Scientist: The target is the MEDS domain-containing protein from Clostridium, and the binder is a small helical protein.
Target sequence: MNEHKQSGIHCVFYYYGVEHLAINLYDYVNKGIKKNELVYLCVEPEIYKTIFKYLHKHNNQIEILNIDCLIDKHNTNEIEELLTSFLSYKEIARKKGYSSIRIVNQVNYLLSSISQNQFMDFDNLLNKVVEKLNISVMCAYDFDDYLNKKQLINDALMNQSFRSHDHRFYNFKMIKNNGCI
Starting binder sequence: MKKTKKEKEDEKDEKEFFKKKEKKLPKQMIQFLKENAEQLGLTPKQLKRLIKLVKKNADDVSSQAEKLIIFVEILMIKRGVDIDELIDEFEKN

A model of the two together, with the target as the first chain:
């Protein structure tokens, strides 16, 4: 086993429906629970309910995160303010006895509250945040929304997602993005 | 090592969750393909072939779902893709 400290993970996940999302999120969340992480979910209420129904005995390790409040609070998009906020979440978790934090951002859910540009700015900063804090963040994109041009996930945001993530969650595995698509 | 009571309960919950979701996933994959066929540049014949492949592999749903995502990504990113060749690769892998 590699004993070197792993740097943070900013992964992308693409899905095409609530069943596909739920089965993959369950795996991602459960892996965080097994690593003794506090898991923050910024997802639609129905997705949260689905995951929680089967993981409810770990209710102290799964919390809802209202990340749009975080994004609005830091409208200047300065990395130090984001680092301070995420460090605060991580220190709360460590004081409760957890090893770290793990965050799920359902992108189309966030876009109901913030603009595409606000999310893109935040997403561009996340690589540095996850690296410096050694935390795991997943950003999940609805391919059905993008293909149907529902105005939530536009071309600019989707194109950025291909470049802004150092890992991809695929087939229940965390795979490094090395440009081999 | 030896599984705890909590670990045994987690394994039961995981199996139940996956069983329920995996039964619904093939229908969701087919609906996604039907709704987005034109945006993906699929002919009716190509669409019918993909649906057939999804139905054929319904017992290996997790792997099939991820293959579909890769298939879609290639169609979105690469230009001039031979779709029939891409479907052939989908079938083999």
């Amino acid at each position: 086993m590699n004993e070197h400290k792993q740097s943070g993970i900013h992964c992308v996940f693409y899905y095409y429906g609530v069943e596909h999302l739920a089965i993959n999120l369950y795996d991602y969340v459960n892996k965080g629970i097994k690593k003794n992480e506090l898991v923050y979910l910024c997802v639609e209420p129905e997705i949260y309910k689905t995951i929680f129904k089967y993981l409810h005995k770990h209710n102290n390790q799964i919390e809802i995160l209202n990340i749009d409040c975080l994004i609005d609070k830091h409208n200047t998009n300065e990395i130090e303010e984001l680092l301070t906020s995420f460090l605060s979440y991580k220190e709360i978790a460590r004081k409760k006895g957890y090893s770290s934090i793990r965050i799920v951002n359902q992108v189309n859910y966030l876009l109901s509250s913030i603009s595409q540009n606000q999310f893109m700015d935040f997403d561009n900063l996340l690589n540095k945040v996850v690296e410096k804090l050694n935390i795991s963040v997943m950003c999940a994109y609805d391919f059905d929304d993008y293909l149907n041009k529902k105005q939530l996930i536009n071309d600019a945001l989707m194109n950025q997602s291909f470049r802004s993530h150092d890992h991809r969650f695929y087939n229940f595995k965390m795979i490094k993005n090395n440009g081999c698509i | 090592m030896k599984k705890t009571k909590k670990e045994k309960e987690d394994e039961k919950d995981e199996k139940e969750f996956f069983k329920k979701k995996e039964k619904k996933l093939p229908k969701q994959m087919i609906q996604f393909l039907k709704e987005n066929a034109e945006q993906l540049g699929l002919t009716p014949k190509q669409l019918k072939r993909l649906i057939k492949l999804v139905k054929k592999n319904a017992d290996d749903v997790s792997s099939q779902a991820e293959k579909l995502i890769i298939f879609v990504e290639i169609l979105m990113i690469k230009r001039g893709v031979d779709i029939d060749e891409l479907i052939d690769e989908f079938e083999k892998n």

Colleague: Every structure and binding effect we discuss is a computer prediction, and nothing here has been measured.

Scientist: The first variant carries asparagine 36 to tyrosine, in the binder's helix 1. Asn36 hydrogen-bonds to the target's Asp144 and packs against its Leu147. What happens?

Colleague: The mutation is predicted to impair binding badly, so the starting design remains the best design so far. The model no longer settles on a placement for the binder, so there are no new contacts to read. Tyrosine is much larger than asparagine, and its bulk may not fit here.

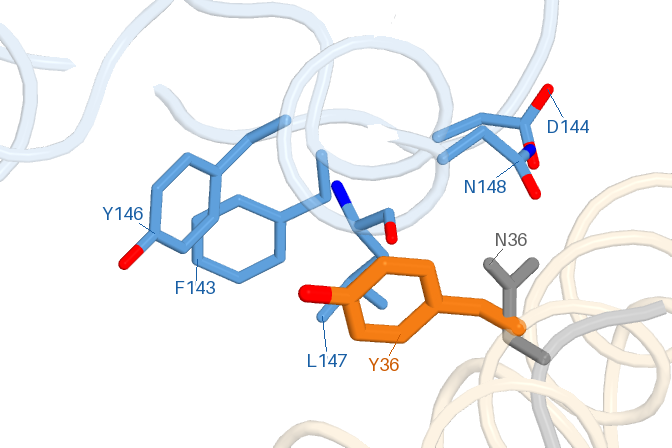
Asparagine 36 to tyrosine, laid onto the earlier design's pose, with the old side chain in gray, the new one in orange and target residues Phe143, Asp144, Tyr146, Leu147 and Asn148 in blue. Dashes in these pictures mark polar contacts in a single prediction; some don't hold up in repeat predictions, and the text doesn't count them.

Scientist: Next is phenylalanine 17 to methionine, also in helix 1. Phe17 sits among the target's Ala22, Ile23, Tyr26 and Tyr54.

Colleague: Predicted affinity falls, though less steeply than with the tyrosine, and the mutation is not kept. Again the binder's position is left uncertain. Methionine is greasy but not aromatic, so it probably makes a poorer partner for the two tyrosines.

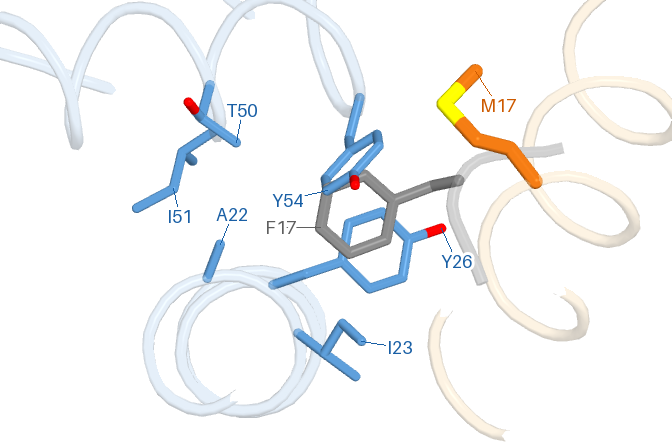
Phenylalanine 17 to methionine, with target residues Ala22, Ile23, Tyr26, Thr50, Ile51 and Tyr54.

Scientist: One residue earlier, glutamate 16 to threonine. Glu16 lies against the target's Tyr54 and makes no other contact.

Colleague: This one is predicted to be neutral, and the best design so far stays unchanged. Thr16 only grazes Tyr54. The shorter side chain gives up some contact, but the original contact was probably worth little.

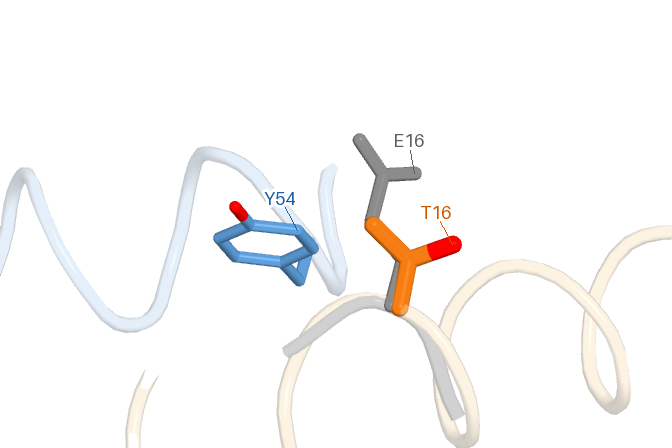
Glutamate 16 to threonine, with target residue Tyr54.

Scientist: Now glutamine 28 to serine, further along helix 1. The Gln28 side chain hydrogen-bonds to the backbone of the target's Glu19 and His20, and packs on Gly17 and Glu19.

Colleague: A large predicted loss, so Gln28 stays. The model finds no dependable placement for this variant. Serine is polar too, but much shorter, and it probably cannot reach that backbone.

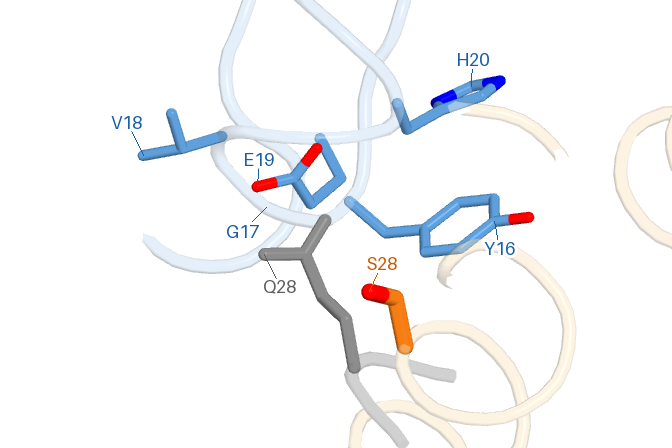
Glutamine 28 to serine, with target residues Tyr16, Gly17, Val18, Glu19 and His20.

Scientist: What about phenylalanine 18 to glutamate? Phe18 packs on the target's Ile23, Tyr26 and Phe172.

Colleague: It is predicted to be strongly deleterious, and it is dropped. The binding pose is lost from the prediction. The likely reason is that a charged side chain is a poor match for a largely greasy pocket.

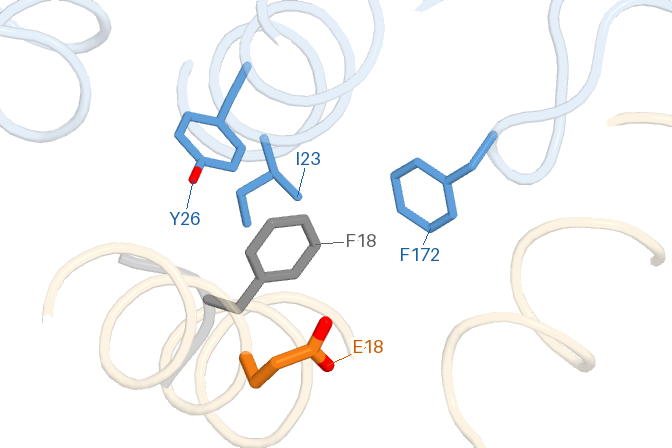
Phenylalanine 18 to glutamate, with target residues Ile23, Tyr26 and Phe172.

Scientist: Then leucine 25 to phenylalanine. Leu25, in the middle of helix 1, rests on the target's Glu19 and His20.

Colleague: Predicted affinity drops a long way, and the best design so far keeps its leucine. No trustworthy pose comes out. Both residues are hydrophobic, so size is the likelier problem: the ring may be too big for this spot.

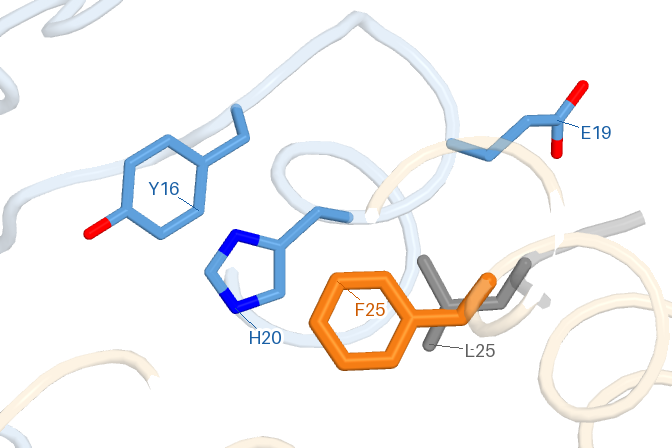
Leucine 25 to phenylalanine, with target residues Tyr16, Glu19 and His20.

Scientist: The reverse kind of swap is phenylalanine 32 to leucine. Phe32 packs on the target's Tyr16, Phe143, Asp144 and Leu147.

Colleague: This variant is expected to reduce affinity greatly, and Phe32 remains. The model cannot place the binder with confidence. Leucine is smaller and lacks the aromatic ring, so it probably fills the space between Tyr16 and Phe143 less well.

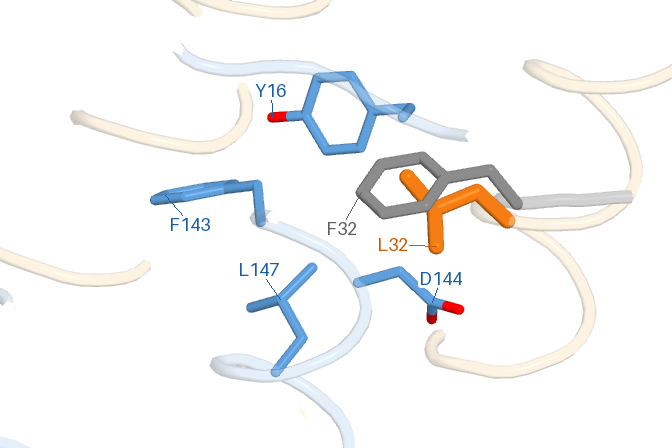
Phenylalanine 32 to leucine, with target residues Tyr16, Phe143, Asp144 and Leu147.

Scientist: A subtler one: glutamate 22 to aspartate. Glu22 packs on the target's Ile23, and the mutation keeps the negative charge.

Colleague: Even so, it is predicted to impair binding severely, and it is not carried forward. The interface is not resolved in the model. Aspartate is shorter, so it may lose the contact with Ile23, but that single contact hardly explains so large a fall.

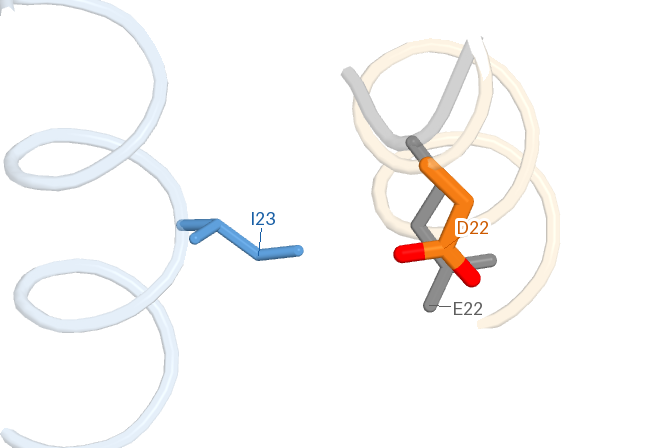
Glutamate 22 to aspartate, with target residue Ile23.

Scientist: Moving to helix 3, take leucine 68 to aspartate. Leu68 has no lasting contact with the target.

Colleague: The mutation is predicted to be deleterious, by a plain margin, and the best design so far stands. The pose becomes unreliable. The contacts don't explain this; perhaps the leucine supports the binder's own fold, where a charge would be unwelcome.

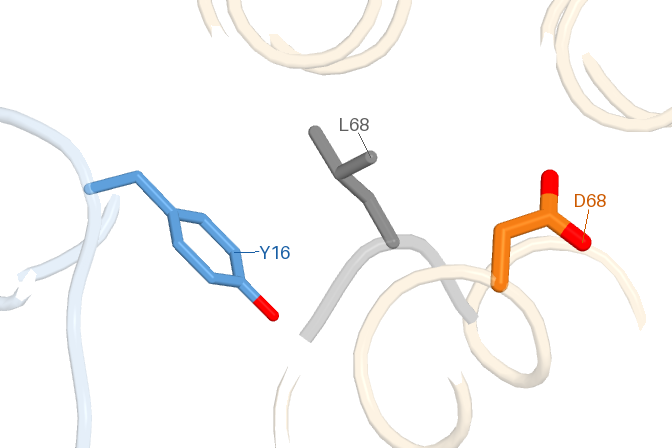
Leucine 68 to aspartate, with target residue Tyr16.

Scientist: Back at position 25, leucine to lysine. The leucine still rests on the target's Glu19 and His20, and lysine could in principle pair with Glu19.

Colleague: The prediction is a heavy loss of affinity, so leucine stays again. The model gives no firm pose, and so no sign of that pairing. Lysine's charge probably costs more here than an attraction to Glu19 could return.

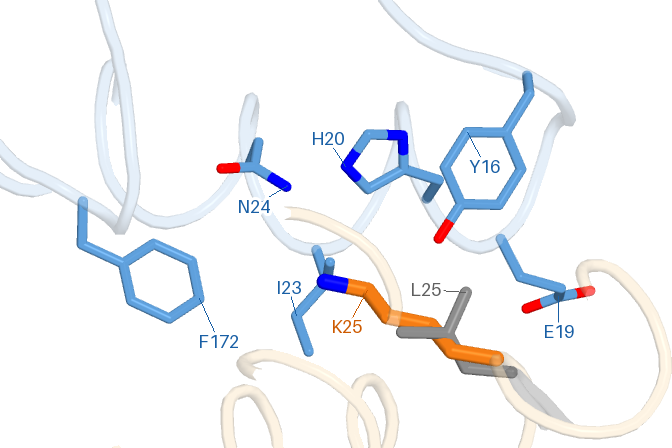
Leucine 25 to lysine, laid onto the earlier design's pose, with target residues Tyr16, Glu19, His20, Ile23, Asn24 and Phe172.

Scientist: And position 68 once more, this time leucine to asparagine, which is polar but uncharged. The leucine's lack of steady target contact is unchanged.

Colleague: Binding is again predicted to weaken plainly, and the mutation is left out. The placement is uncertain here too. Since an uncharged polar residue also does badly, losing the greasy side chain may matter more than gaining a charge.

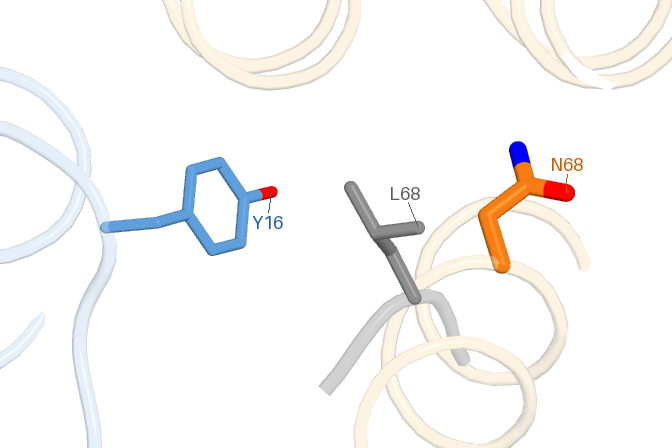
Leucine 68 to asparagine, laid onto the earlier design's pose, with target residue Tyr16.

Scientist: Position 17 returns with phenylalanine to tryptophan. The phenylalanine touches the target's Ala22, Ile23, Tyr26 and Tyr54.

Colleague: Little changes in predicted affinity, so the best design so far keeps phenylalanine. Trp17 packs on Tyr26 and Tyr54 but no longer on Ala22 or Ile23. Keeping an aromatic ring against the two tyrosines may make up for the contacts it gives up.

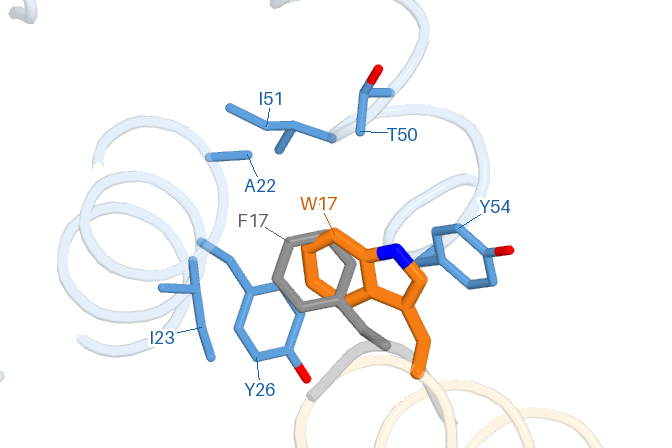
Phenylalanine 17 to tryptophan, with target residues Ala22, Ile23, Tyr26, Thr50, Ile51 and Tyr54.

Scientist: In helix 3 again, methionine 76 to isoleucine. Met76 packs on the target's Phe143, Tyr146 and Met158.

Colleague: This is predicted to improve binding, and the variant becomes the best design so far. Ile76 keeps Phe143 and Tyr146 and exchanges Met158 for Phe162. A compact, more rigid greasy side chain may suit this aromatic patch better than a flexible one.

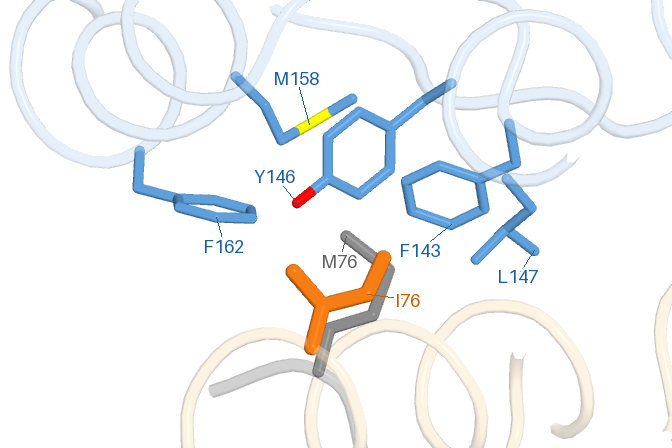
Methionine 76 to isoleucine, with target residues Phe143, Tyr146, Leu147, Met158 and Phe162.

Scientist: With Ile76 in place, lysine 67 to isoleucine is next. Lys67 only brushes the target's Tyr170.

Colleague: A steep predicted loss, so Lys67 stays. Ile67 has no steady contact with the target. Elsewhere, Gln39 gains a hydrogen bond to Asn148, while Asn36 loses its bond to Asp144 and Ile76 loses Phe143. Those losses fit a weaker interface, but the contacts don't show why a change at position 67 would cause them.

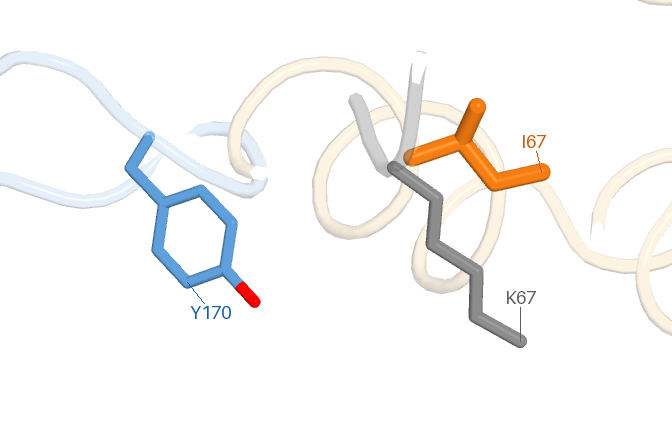
Lysine 67 to isoleucine, with target residue Tyr170.

Scientist: Phenylalanine 32 to leucine comes up again, now alongside Ile76. Phe32 still packs on the target's Tyr16, Phe143, Asp144 and Leu147.

Colleague: It is expected to reduce affinity sharply in this background as well, and it is rejected. Once more the model offers no settled pose. The same inference holds: leucine probably leaves space that the aromatic ring fills.

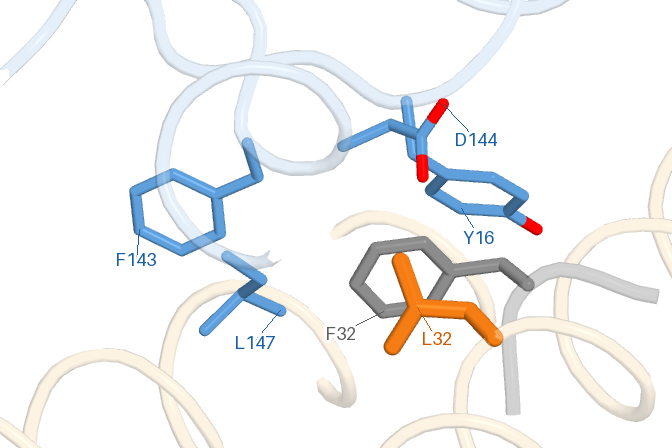
Phenylalanine 32 to leucine in the Ile76 design, with target residues Tyr16, Phe143, Asp144 and Leu147.

Scientist: Now isoleucine 70 to aspartate, in helix 3. Ile70 packs on the target's Tyr170, and the mutation puts a charge in place of a greasy side chain.

Colleague: A large predicted gain, and this variant becomes the best design so far. Asp70 forms a salt bridge with Arg168 and a hydrogen bond to Tyr170, while still packing on Tyr170. The opposite charge of Arg168 is the likely attraction. Nearby, the backbone of Ala65 gains a hydrogen bond to Tyr16, though Gln28 loses its packing on Tyr16.

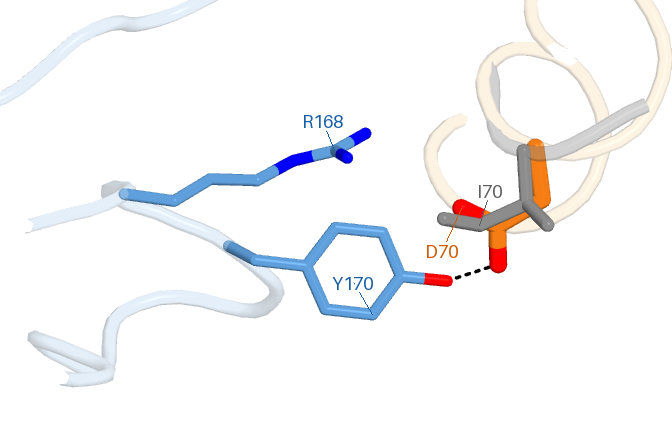
Isoleucine 70 to aspartate, with target residues Arg168 and Tyr170.

Scientist: Does glutamine 28 to serine behave differently with Asp70 present? Gln28 still hydrogen-bonds to the backbone of the target's Glu19 and His20.

Colleague: No, predicted affinity falls far again, and Gln28 is kept. This time there are contacts to read: Ser28 just reaches Glu19, and both backbone hydrogen bonds are gone. Glu66 also loses its hydrogen bond to His20. Serine's short side chain is the probable cause.

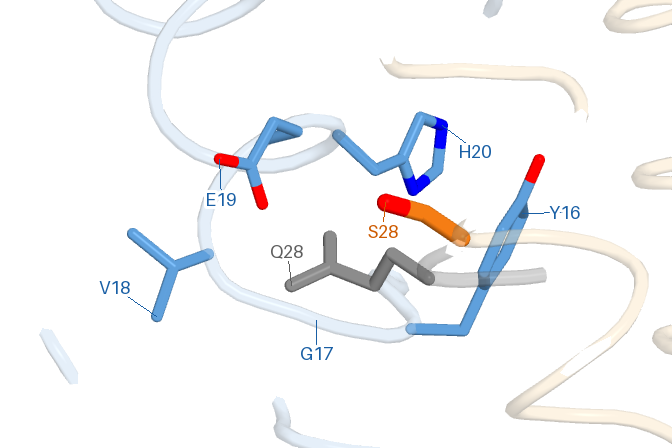
Glutamine 28 to serine in the Asp70 design, with target residues Tyr16, Gly17, Val18, Glu19 and His20.

Scientist: And asparagine 36 to tyrosine in the same background? Asn36 now hydrogen-bonds to both Asp144 and Asn148 of the target, and packs on Leu147.

Colleague: It is predicted to be strongly deleterious here too, so Asn36 stays. Yet Tyr36 makes plenty of contact: it hydrogen-bonds to Asp144, including its backbone, and packs on Asp144, Leu147 and Asn148. The hydrogen bond to Asn148 is lost, as are Phe32's packing on Asp144 and Glu73's on Phe162. The bulkier ring may disturb its surroundings, but the contacts alone don't account for so large a drop.

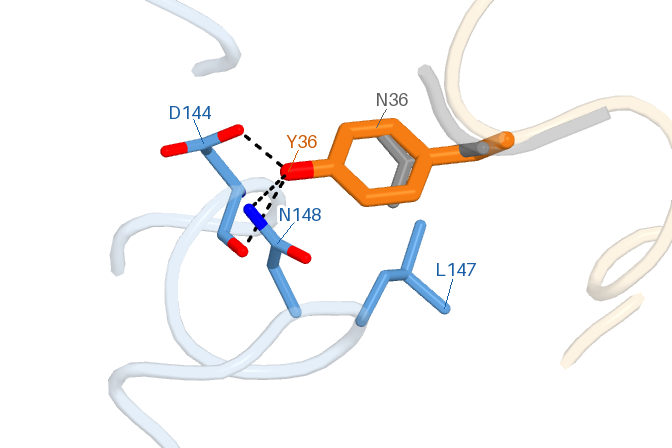
Asparagine 36 to tyrosine in the Asp70 design, with target residues Asp144, Leu147 and Asn148.

Scientist: So which design comes out on top?

Colleague: The one carrying both methionine 76 to isoleucine and isoleucine 70 to aspartate, with a large predicted gain over the start.
Final binder sequence: MKKTKKEKEDEKDEKEFFKKKEKKLPKQMIQFLKENAEQLGLTPKQLKRLIKLVKKNADDVSSQAEKLIDFVEILIIKRGVDIDELIDEFEKN

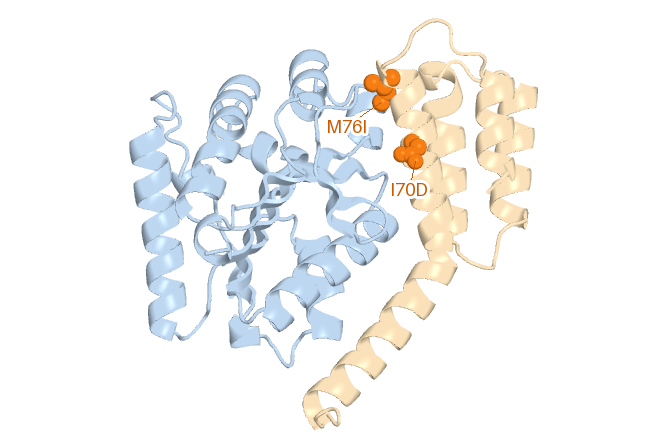
The whole final complex, with the target in pale blue, the binder in pale orange and the side chains that differ from the start shown as orange spheres.

Scientist: What does this target want from a binder?

Colleague: The predictions favor two helices with distinct jobs. On helix 1, positions 17, 18 and 32 carry aromatic rings into the target's greasy, tyrosine-rich surface. Position 17 accepts phenylalanine or tryptophan but not methionine, 32 does not accept leucine, and 18 does not accept glutamate. Position 25 favors leucine over either a larger ring or a charge.

Scientist: And the polar positions?

Colleague: Position 28 needs a side chain long enough to hydrogen-bond to the backbone of Glu19 and His20, as glutamine does and serine does not. Position 36 favors the smaller asparagine beside Asp144 and Asn148. Position 22 favors glutamate over aspartate, for reasons that remain unclear. Position 16 is tolerant, at least of threonine.

Scientist: And helix 3?

Colleague: Position 70 favors a negative charge facing Arg168, and 76 a compact greasy side chain among Phe143, Tyr146 and Phe162. Position 68 should stay greasy and 67 should stay lysine, although contacts explain neither well. Asp10 and Asp13 also pair with the target's Lys57, but no variant tests them.

Scientist: What should a designer avoid?

Colleague: Charges in the greasy pockets, side chains too short to keep a hydrogen bond, and extra bulk at positions 25 and 36. Tyr36 also shows that more contacts at one residue need not mean stronger predicted binding.